Target: glyoxalase/bleomycin resistance protein/dioxygenase from Actinomycetota.

Target sequence: MSPIEHRLFQQSWPEGEYRFFQQGFLVDDVLAAAARWARVFGVGPFHVMPAFDQTALHRGAEATITLQVAVAQAGPVQIELIQQHCDRPSVFRDWSRGGTCAFHQLATVTPDYDKKKAHYEGLGYEIVTESLSGRFRVAFVDTVADFGFYTEVVESTPGFLANLGKIARASEAWDGTDPVRMLGPDGRVK

Starting binder: SVKDKLATKLLAYAKEKGGGGQSMYVLIILVYFLDSEDEGNISDEDIENIFLNFFDALGISADDESDAPEREEARKVLMELLEEAKQ

The two are predicted to dock like this:
């Protein structure tokens, strides 16, 4: 394990947890937003995921939404651009702001999902969304009134941590060319 | 390309098994970040990372002994999909 990967994602308290590792922005066109971020800030390369379906319990109702994301590393933090392709209710639709890009969330990762969930609930925050996928658990905590963003809690897995490292390495090697890189043949699930 | 074909096949398989969500998106990133020339030489480390995320996408524990048969089957499926993608 390289010292750089270790240093960026560790702290001594709470033990085994990473504080905010990712900043998430809602966008109405993930390709255009990625290009704009690269041009304006020099952040890249952005890797644009195929659109995918996510089933979650959102405010007590099960819903499946279609998302598309793009990610790039910007120094010690990952930038995630999030587009929802459907009109179904979600934590992304709960956030209503004008414009083509709006800050939505800070993401954290934890080795003990149930404990972290209970921590936020014990402080009086609502868990407004939880994924219904098997081992890969994600929750959104409504911290908007106090902090101006949703807090995303991601359950730690070795594969997820390795992925964070690969994204960071892609930005370290980047020479400024081909700033928006589509994953998959057309960037959409067929 | 091998990456495109593999990503397509993984998405289709996971959808058939009821998987989805962020686990699939993480899996796709790992496929596209393979370190080789990507046309048929995938490192052991990359393969293992793909397995771990494939398990997550399918709801299979990487370390629970009761899931060992499911892990073995999923490994076989992943290797078959990879071989198909190389064709």
């Amino acid at each position: 394990m390289s010292p750089i990967e270790h240093r960026l994602f560790q702290q001594s308290w709470p033990e085994g947890e990473y504080r905010f590792f990712q900043q998430g922005f809602l966008v109405d066109d993930v390709l255009a937003a990625a290009a704009r971020w690269a041009r304006v800030f020099g952040v890249g390369p952005f890797h644009v995921m195929p659109a995918f379906d996510q089933t979650a319990l959102h405010r007590g109702a099960e819903a499946t939404i279609t998302l598309q994301v793009a990610v790039a590393q910007a120094g010690p933090v990952q930038i995630e651009l999030i587009q929802q392709h459907c009109d179904r209710p979600s934590v992304f639709r709960d956030w209503s702001r004008g414009g083509t890009c709006a800050f939505h969330q800070l993401a954290t990762v934890t080795p003990d999902y149930d404990k972290k969930k209970a921590h936020y609930e014990g402080l009086g925050y609502e868990i407004v969304t939880e994924s219904l996928s098997g081992r890969f658990r994600v929750a959104f905590v409504d911290t908007v009134a106090d902090f101006g963003f949703y807090t995303e809690v991601v359950e730690s897995t070795p594969g997820f941590l390795a992925n964070l490292g690969k994204i960071a390495r892609a930005s370290e090697a980047w020479d400024g060319t081909d700033p928006v890189r589509m994953l998959g043949p057309d960037g959409r699930v067929k | 390309s091998v990456k495109d074909k593999l990503a397509t096949k993984l998405l289709a398989y996971a959808k058939e098994k009821g998987g989805g969500g962020q686990s699939m998106y993480v899996l796709i990133i790992l496929v596209y970040f393979l370190d080789s020339e990507d046309e048929g030489n995938i490192s052991d480390e990359d393969i293992e990372n793909i397995f771990l995320n494939f398990f997550d996408a399918l709801g299979i524990s990487a370390d629970d002994e009761s899931d060992a048969p499911e892990r073995e089957e999923a490994r076989k499926v992943l290797m078959e999909l990879l071989e198909e993608a190389k064709q």

All structures and effects described here are computed predictions, and real binding may differ.

## Design 1: Asp4→Thr + Asn53→Gln

Binder Asp4, in helix 1, rests against target Pro185, and Asn53, in helix 3, against target Gly159. The calculation disfavors the pair, so the starting binder remains the working design. The variant cannot be placed reliably on the target, and neither replacement can be singled out.

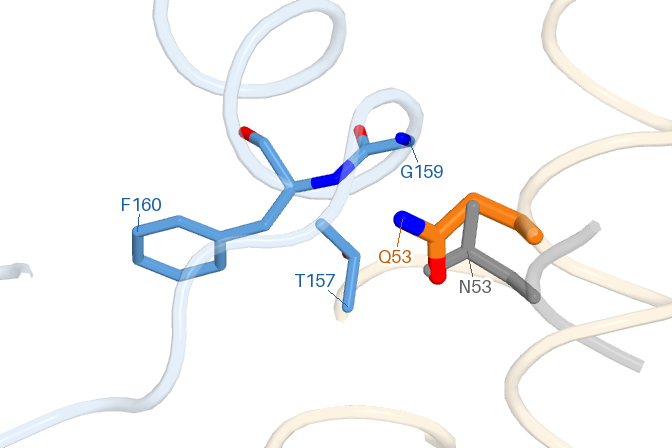
Asn53→Gln, with the old side chain gray, the new one orange, and target Thr157, Gly159 and Phe160 blue. Here and below, any dashes link polar atoms that lie close in one sampled model; some don't hold up in repeat predictions, and the text doesn't count them.

## Design 2: Phe33→Leu

Phe33, in the loop after binder helix 2, contacts target His47, Lys166 and Ile167, and its backbone hydrogen-bonds to Lys166. The variant is a far better predicted binder and becomes the working design.

Leucine keeps these contacts and adds target Ala170. The binder shifts, and its helix 1 engages target Asp186 and Lys190. A smaller aliphatic side chain probably sits more easily against the target helix than the rigid ring.

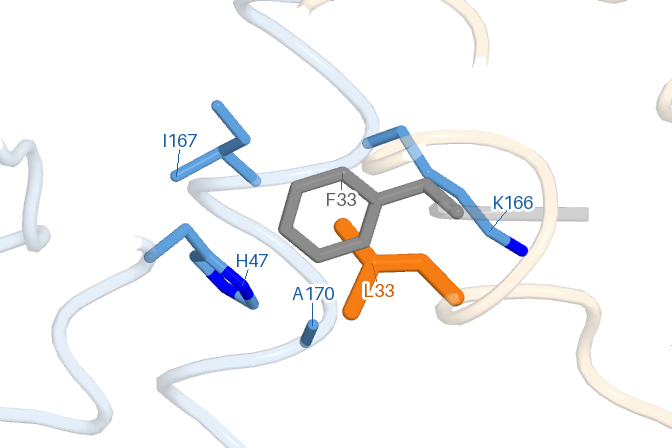
Phe33→Leu beside target His47, Lys166, Ile167 and Ala170.

## Design 3: Asp56→Ile

In helix 3, Asp56 forms a salt bridge with target Arg135 and a hydrogen bond with Thr157. The calculation strongly disfavors this replacement, and it is dropped.

Isoleucine contacts target Arg135, Phe136 and Thr157, while the binder moves toward Ser133 and loses its new helix 1 contacts. A bulky, branched side chain may fit this partly polar spot poorly.

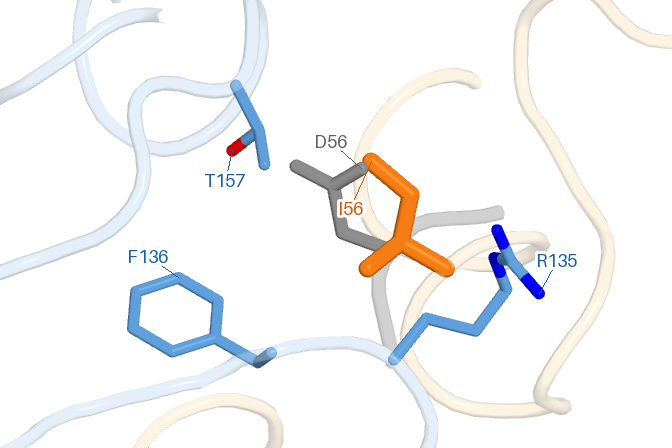
Asp56→Ile near target Arg135, Phe136 and Thr157, with the old binder laid onto the new pose.

## Design 4: Tyr25→Met + Ile29→Gln

Both positions lie in helix 2, where Tyr25 touches target Met49 and Pro50, and Ile29 touches target His47, Met49 and Leu183. The result is a poorer predicted binder and is set aside.

Met25 adds target Phe52 and Gln29 hydrogen-bonds to target Asn163, but the binder shifts and loses contacts with Asp186 and Lys190. An amide in the largely nonpolar surroundings of position 29 may be costly, though its effect is not isolated.

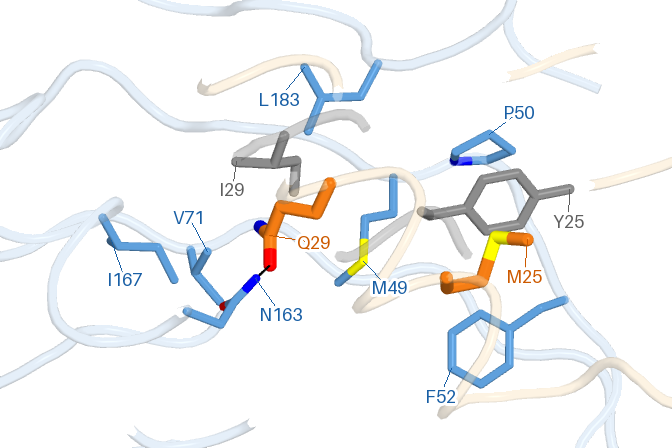
Tyr25→Met + Ile29→Gln among target Met49, Pro50, Phe52, Asn163 and Leu183.

## Design 5: Tyr32→Glu + Ser61→Asp

Tyr32, in helix 2, lies against target Leu183 and Arg188 and hydrogen-bonds to the latter's backbone. Binder loop residue Ser61 only grazes target Arg135. Predicted binding is much poorer, and the working design stands.

Glu32 hydrogen-bonds to target His47 and Asp61 pairs with target Arg135, but binder Leu33 and Asp35 lose their bonds to target Lys166. The new polar contacts may not repay the loss of these bonds and the aromatic packing.

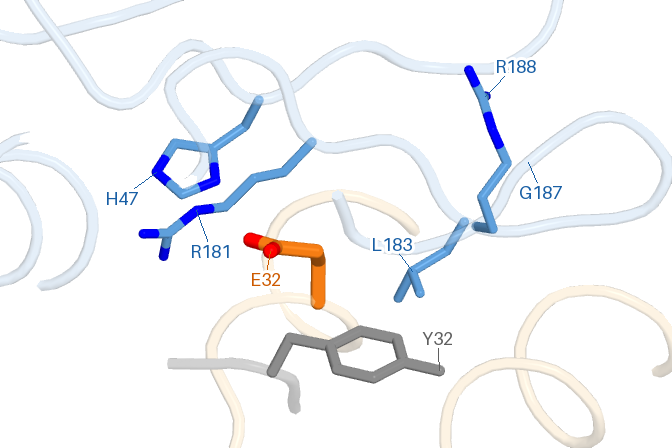
Tyr32→Glu with target His47, Leu183 and Arg188.

## Design 6: Gly59→Asp

Gly59, in the loop after helix 3, makes only faint contact with target Arg135. Aspartate is heavily disfavored by the calculation, so glycine stays.

The new residue meets target Gly134 and Arg135, but the binder repositions and gives up helix 1 contacts. The loop may need a backbone shape that glycine adopts more readily.

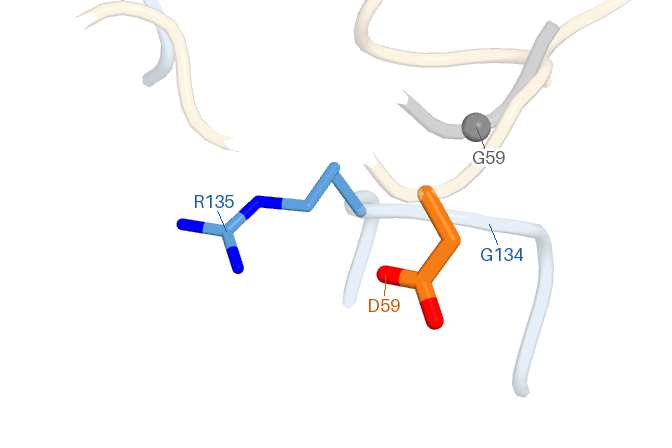
Gly59→Asp next to target Gly134 and Arg135.

## Design 7: Asn53→Asp + Asp56→Ser

On helix 3, Asn53 hydrogen-bonds to the backbone of target Gly159, while Asp56 engages target Arg135 and Thr157. Together the replacements give a far poorer predicted binder, and neither is kept.

No dependable arrangement of the complex emerges, so contacts cannot explain the result. Aspartate lacks asparagine's side-chain hydrogen-bond donor, which is one possible contribution.

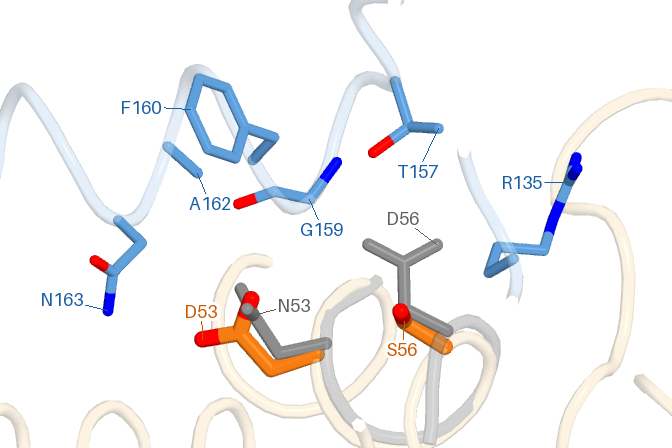
Asn53→Asp + Asp56→Ser laid onto the earlier design's pose, near target Arg135, Thr157, Gly159 and Asn163.

## Design 8: Ile29→Tyr

Ile29 points from helix 2 toward target His47, Met49 and Leu183. With tyrosine there, predicted binding falls sharply, and isoleucine is retained.

The ring keeps those neighbors and also reaches target Val71 and Ile167, yet the binder shifts and helix 1 loses its hold on Asp186 and Lys190. The residue is probably too large to fit without disturbing the rest of the interface.

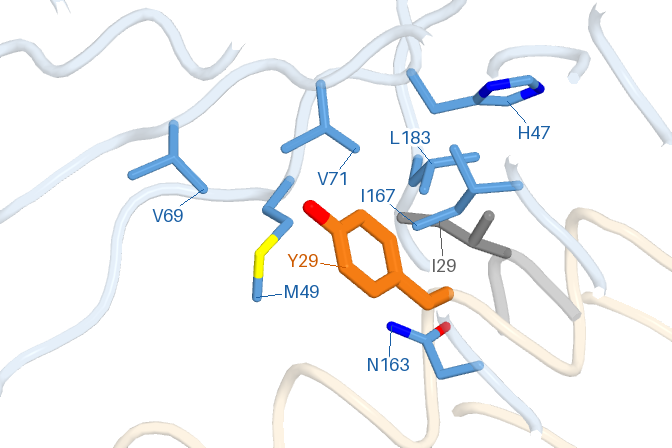
Ile29→Tyr among target His47, Met49, Val71, Ile167 and Leu183.

## Design 9: Ala62→Met

Binder loop residue Ala62 sits against target Pro158. The calculation disfavors methionine by a wide margin, leaving the working design unchanged. The variant's placement is too uncertain to read contacts from, but a long side chain may lack room where a methyl group fits.

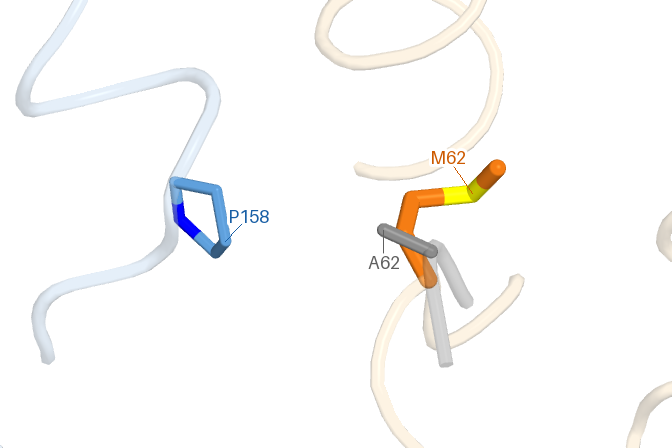
Ala62→Met beside target Pro158.

## Design 10: Val26→Asn

Val26, in helix 2, leans on target Asn163. This design is a better predicted binder, and Asn26 joins Leu33 in the working design.

The contact with Asn163 becomes a backbone hydrogen bond, and binder Ser23 gains hydrogen bonds to target Ser133, although salt bridges to target Lys190 and Arg135 disappear. Since the new bond uses the backbone, the benefit may come indirectly from how helix 2 settles.

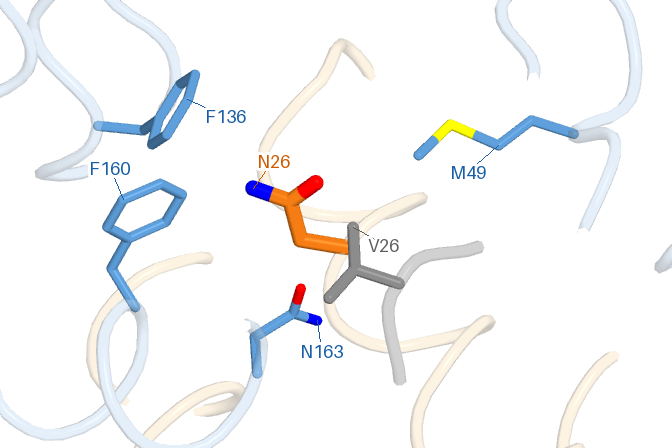
Val26→Asn with target Met49, Phe136, Phe160 and Asn163.

## Design 11: Phe55→Ile

Phe55, in helix 3, has no consistent contact with the target. Predicted binding is essentially unchanged, and the replacement is not adopted. Isoleucine merely brushes target Arg135, which suggests a peripheral position. Contacts gained elsewhere, with target Asp53, Gly184 and Pro185, bring no evident advantage.

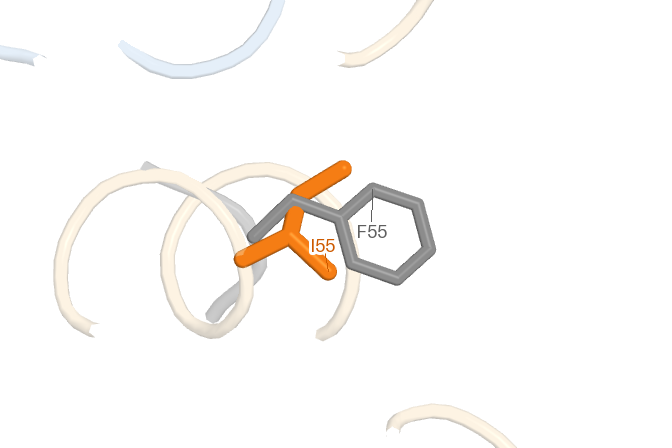
Phe55→Ile, with no target residue close enough to draw.

## Design 12: Leu52→Val + Asp56→Glu

In helix 3, Leu52 touches target Pro158, and Asp56 now hydrogen-bonds to target Thr157 and the backbones of Arg135 and Phe160. The pair is strongly disfavored by the calculation and is discarded.

Val52 still meets Pro158, while Glu56 keeps the Arg135 and Thr157 bonds and trades target Phe160 for Gly159. These modest differences do not explain so large a loss. Valine's lower helix propensity or glutamate's extra length could contribute.

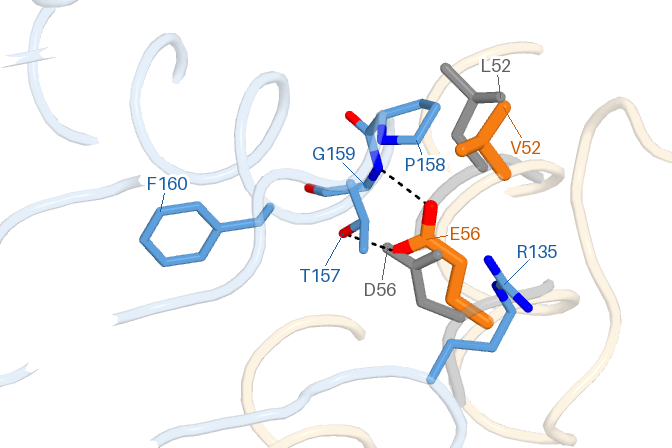
Leu52→Val + Asp56→Glu facing target Arg135 and Thr157 through Phe160.

## Design 13: Tyr25→Gln + Leu30→Ser

On helix 2, Tyr25 covers target Met49, Pro50 and Phe52, and Leu30 contacts target Lys166. The calculation favors this combination, and both replacements enter the working design.

Gln25 retains Met49 and Phe52, while Ser30 just reaches target Asn163. Binder Ile28, Ile29 and Tyr32 gain contacts with target Pro50, Asn163 and Pro185, respectively, as some others lapse. Less bulk may let the helix lie more comfortably, but neither replacement can be credited alone.

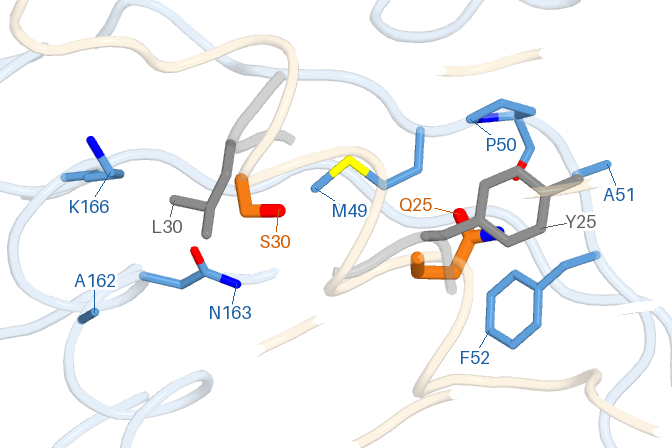
Tyr25→Gln + Leu30→Ser near target Met49, Pro50, Phe52, Asn163 and Lys166.

## Design 14: Asp56→Pro

Asp56 lies against target Arg135 and Thr157, bonding backbone to backbone with the first and through its side chain with the second. The prediction comes out about level, so aspartate stays.

Proline preserves only the Arg135 backbone bond, and contacts around the start of helix 2 rearrange. The carboxylate thus appears dispensable in this version of the binder, where compactness may matter more than charge.

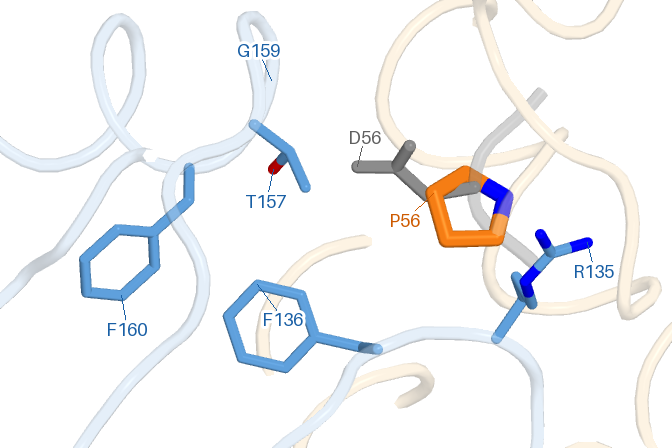
Asp56→Pro with target Arg135, Phe136 and Thr157.

## Design 15: Ser23→Ala + Ile60→Leu

Ser23, early in helix 2, hydrogen-bonds to target Ser133 through both backbone and side chain. Binder loop residue Ile60 skims target Arg135. The calculation shows no real preference, and the working design is kept.

Ala23 retains the backbone bond and packing, and Leu60 remains marginal. The serine hydroxyl probably adds little.

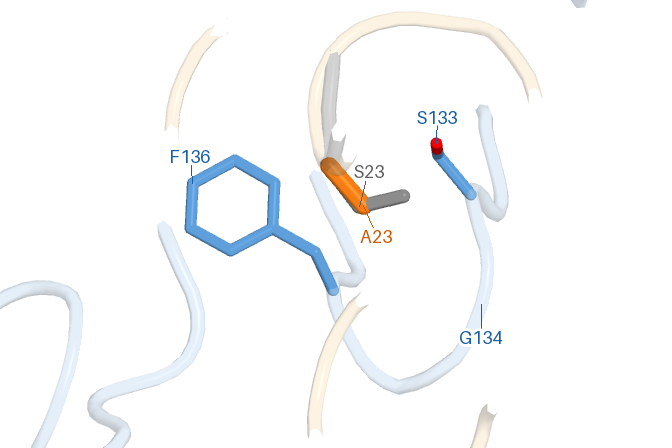
Ser23→Ala beside target Ser133, Gly134 and Phe136.

## Final design

The best design overall is design 13, carrying Tyr25→Gln + Val26→Asn + Leu30→Ser + Phe33→Leu. It is a far better predicted binder than the start, and its interface is modelled with confidence.

Final sequence: SVKDKLATKLLAYAKEKGGGGQSMQNLIISVYLLDSEDEGNISDEDIENIFLNFFDALGISADDESDAPEREEARKVLMELLEEAKQ

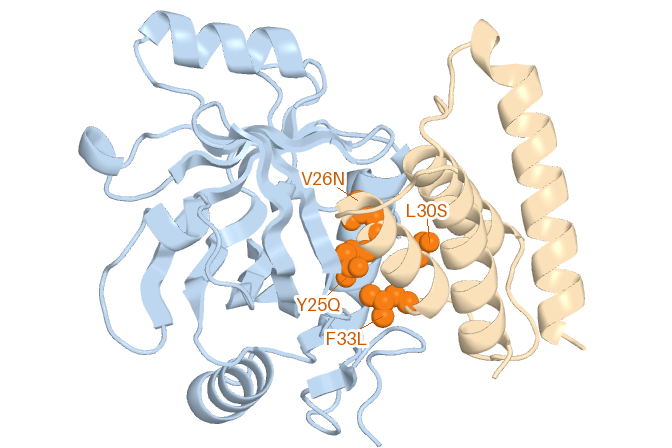
The final complex, with the target pale blue, the binder pale orange, and side chains that differ from the start as orange spheres.

## What the predictions favor

Binder helix 2 and the following loop supply much of the nonpolar packing. The predictions favor leucine over phenylalanine at 33, against target His47, Lys166 and Ile167, and a medium-sized aliphatic residue at 29, against target Met49. Asparagine is preferred to valine at 26, beside target Asn163. Support for Tyr32 over target Leu183, and for the smaller, polar Gln25 and Ser30, comes only from paired replacements.

Around this patch, binder Asp35 and Asp46 form salt bridges with target Lys166, though neither is varied. Binder Leu52, Asn53 and Asp56 hold the target stretch from Thr157 to Asn163 and are best retained, although proline is tolerated at 56. Positions 23, 55 and 60 accept the modest changes tried.

The predictions argue against tyrosine at 29, isoleucine at 56, and enlarging the loop residues Gly59 and Ala62. Extra local contacts often accompany poorer predicted binding when they come at the cost of contacts elsewhere.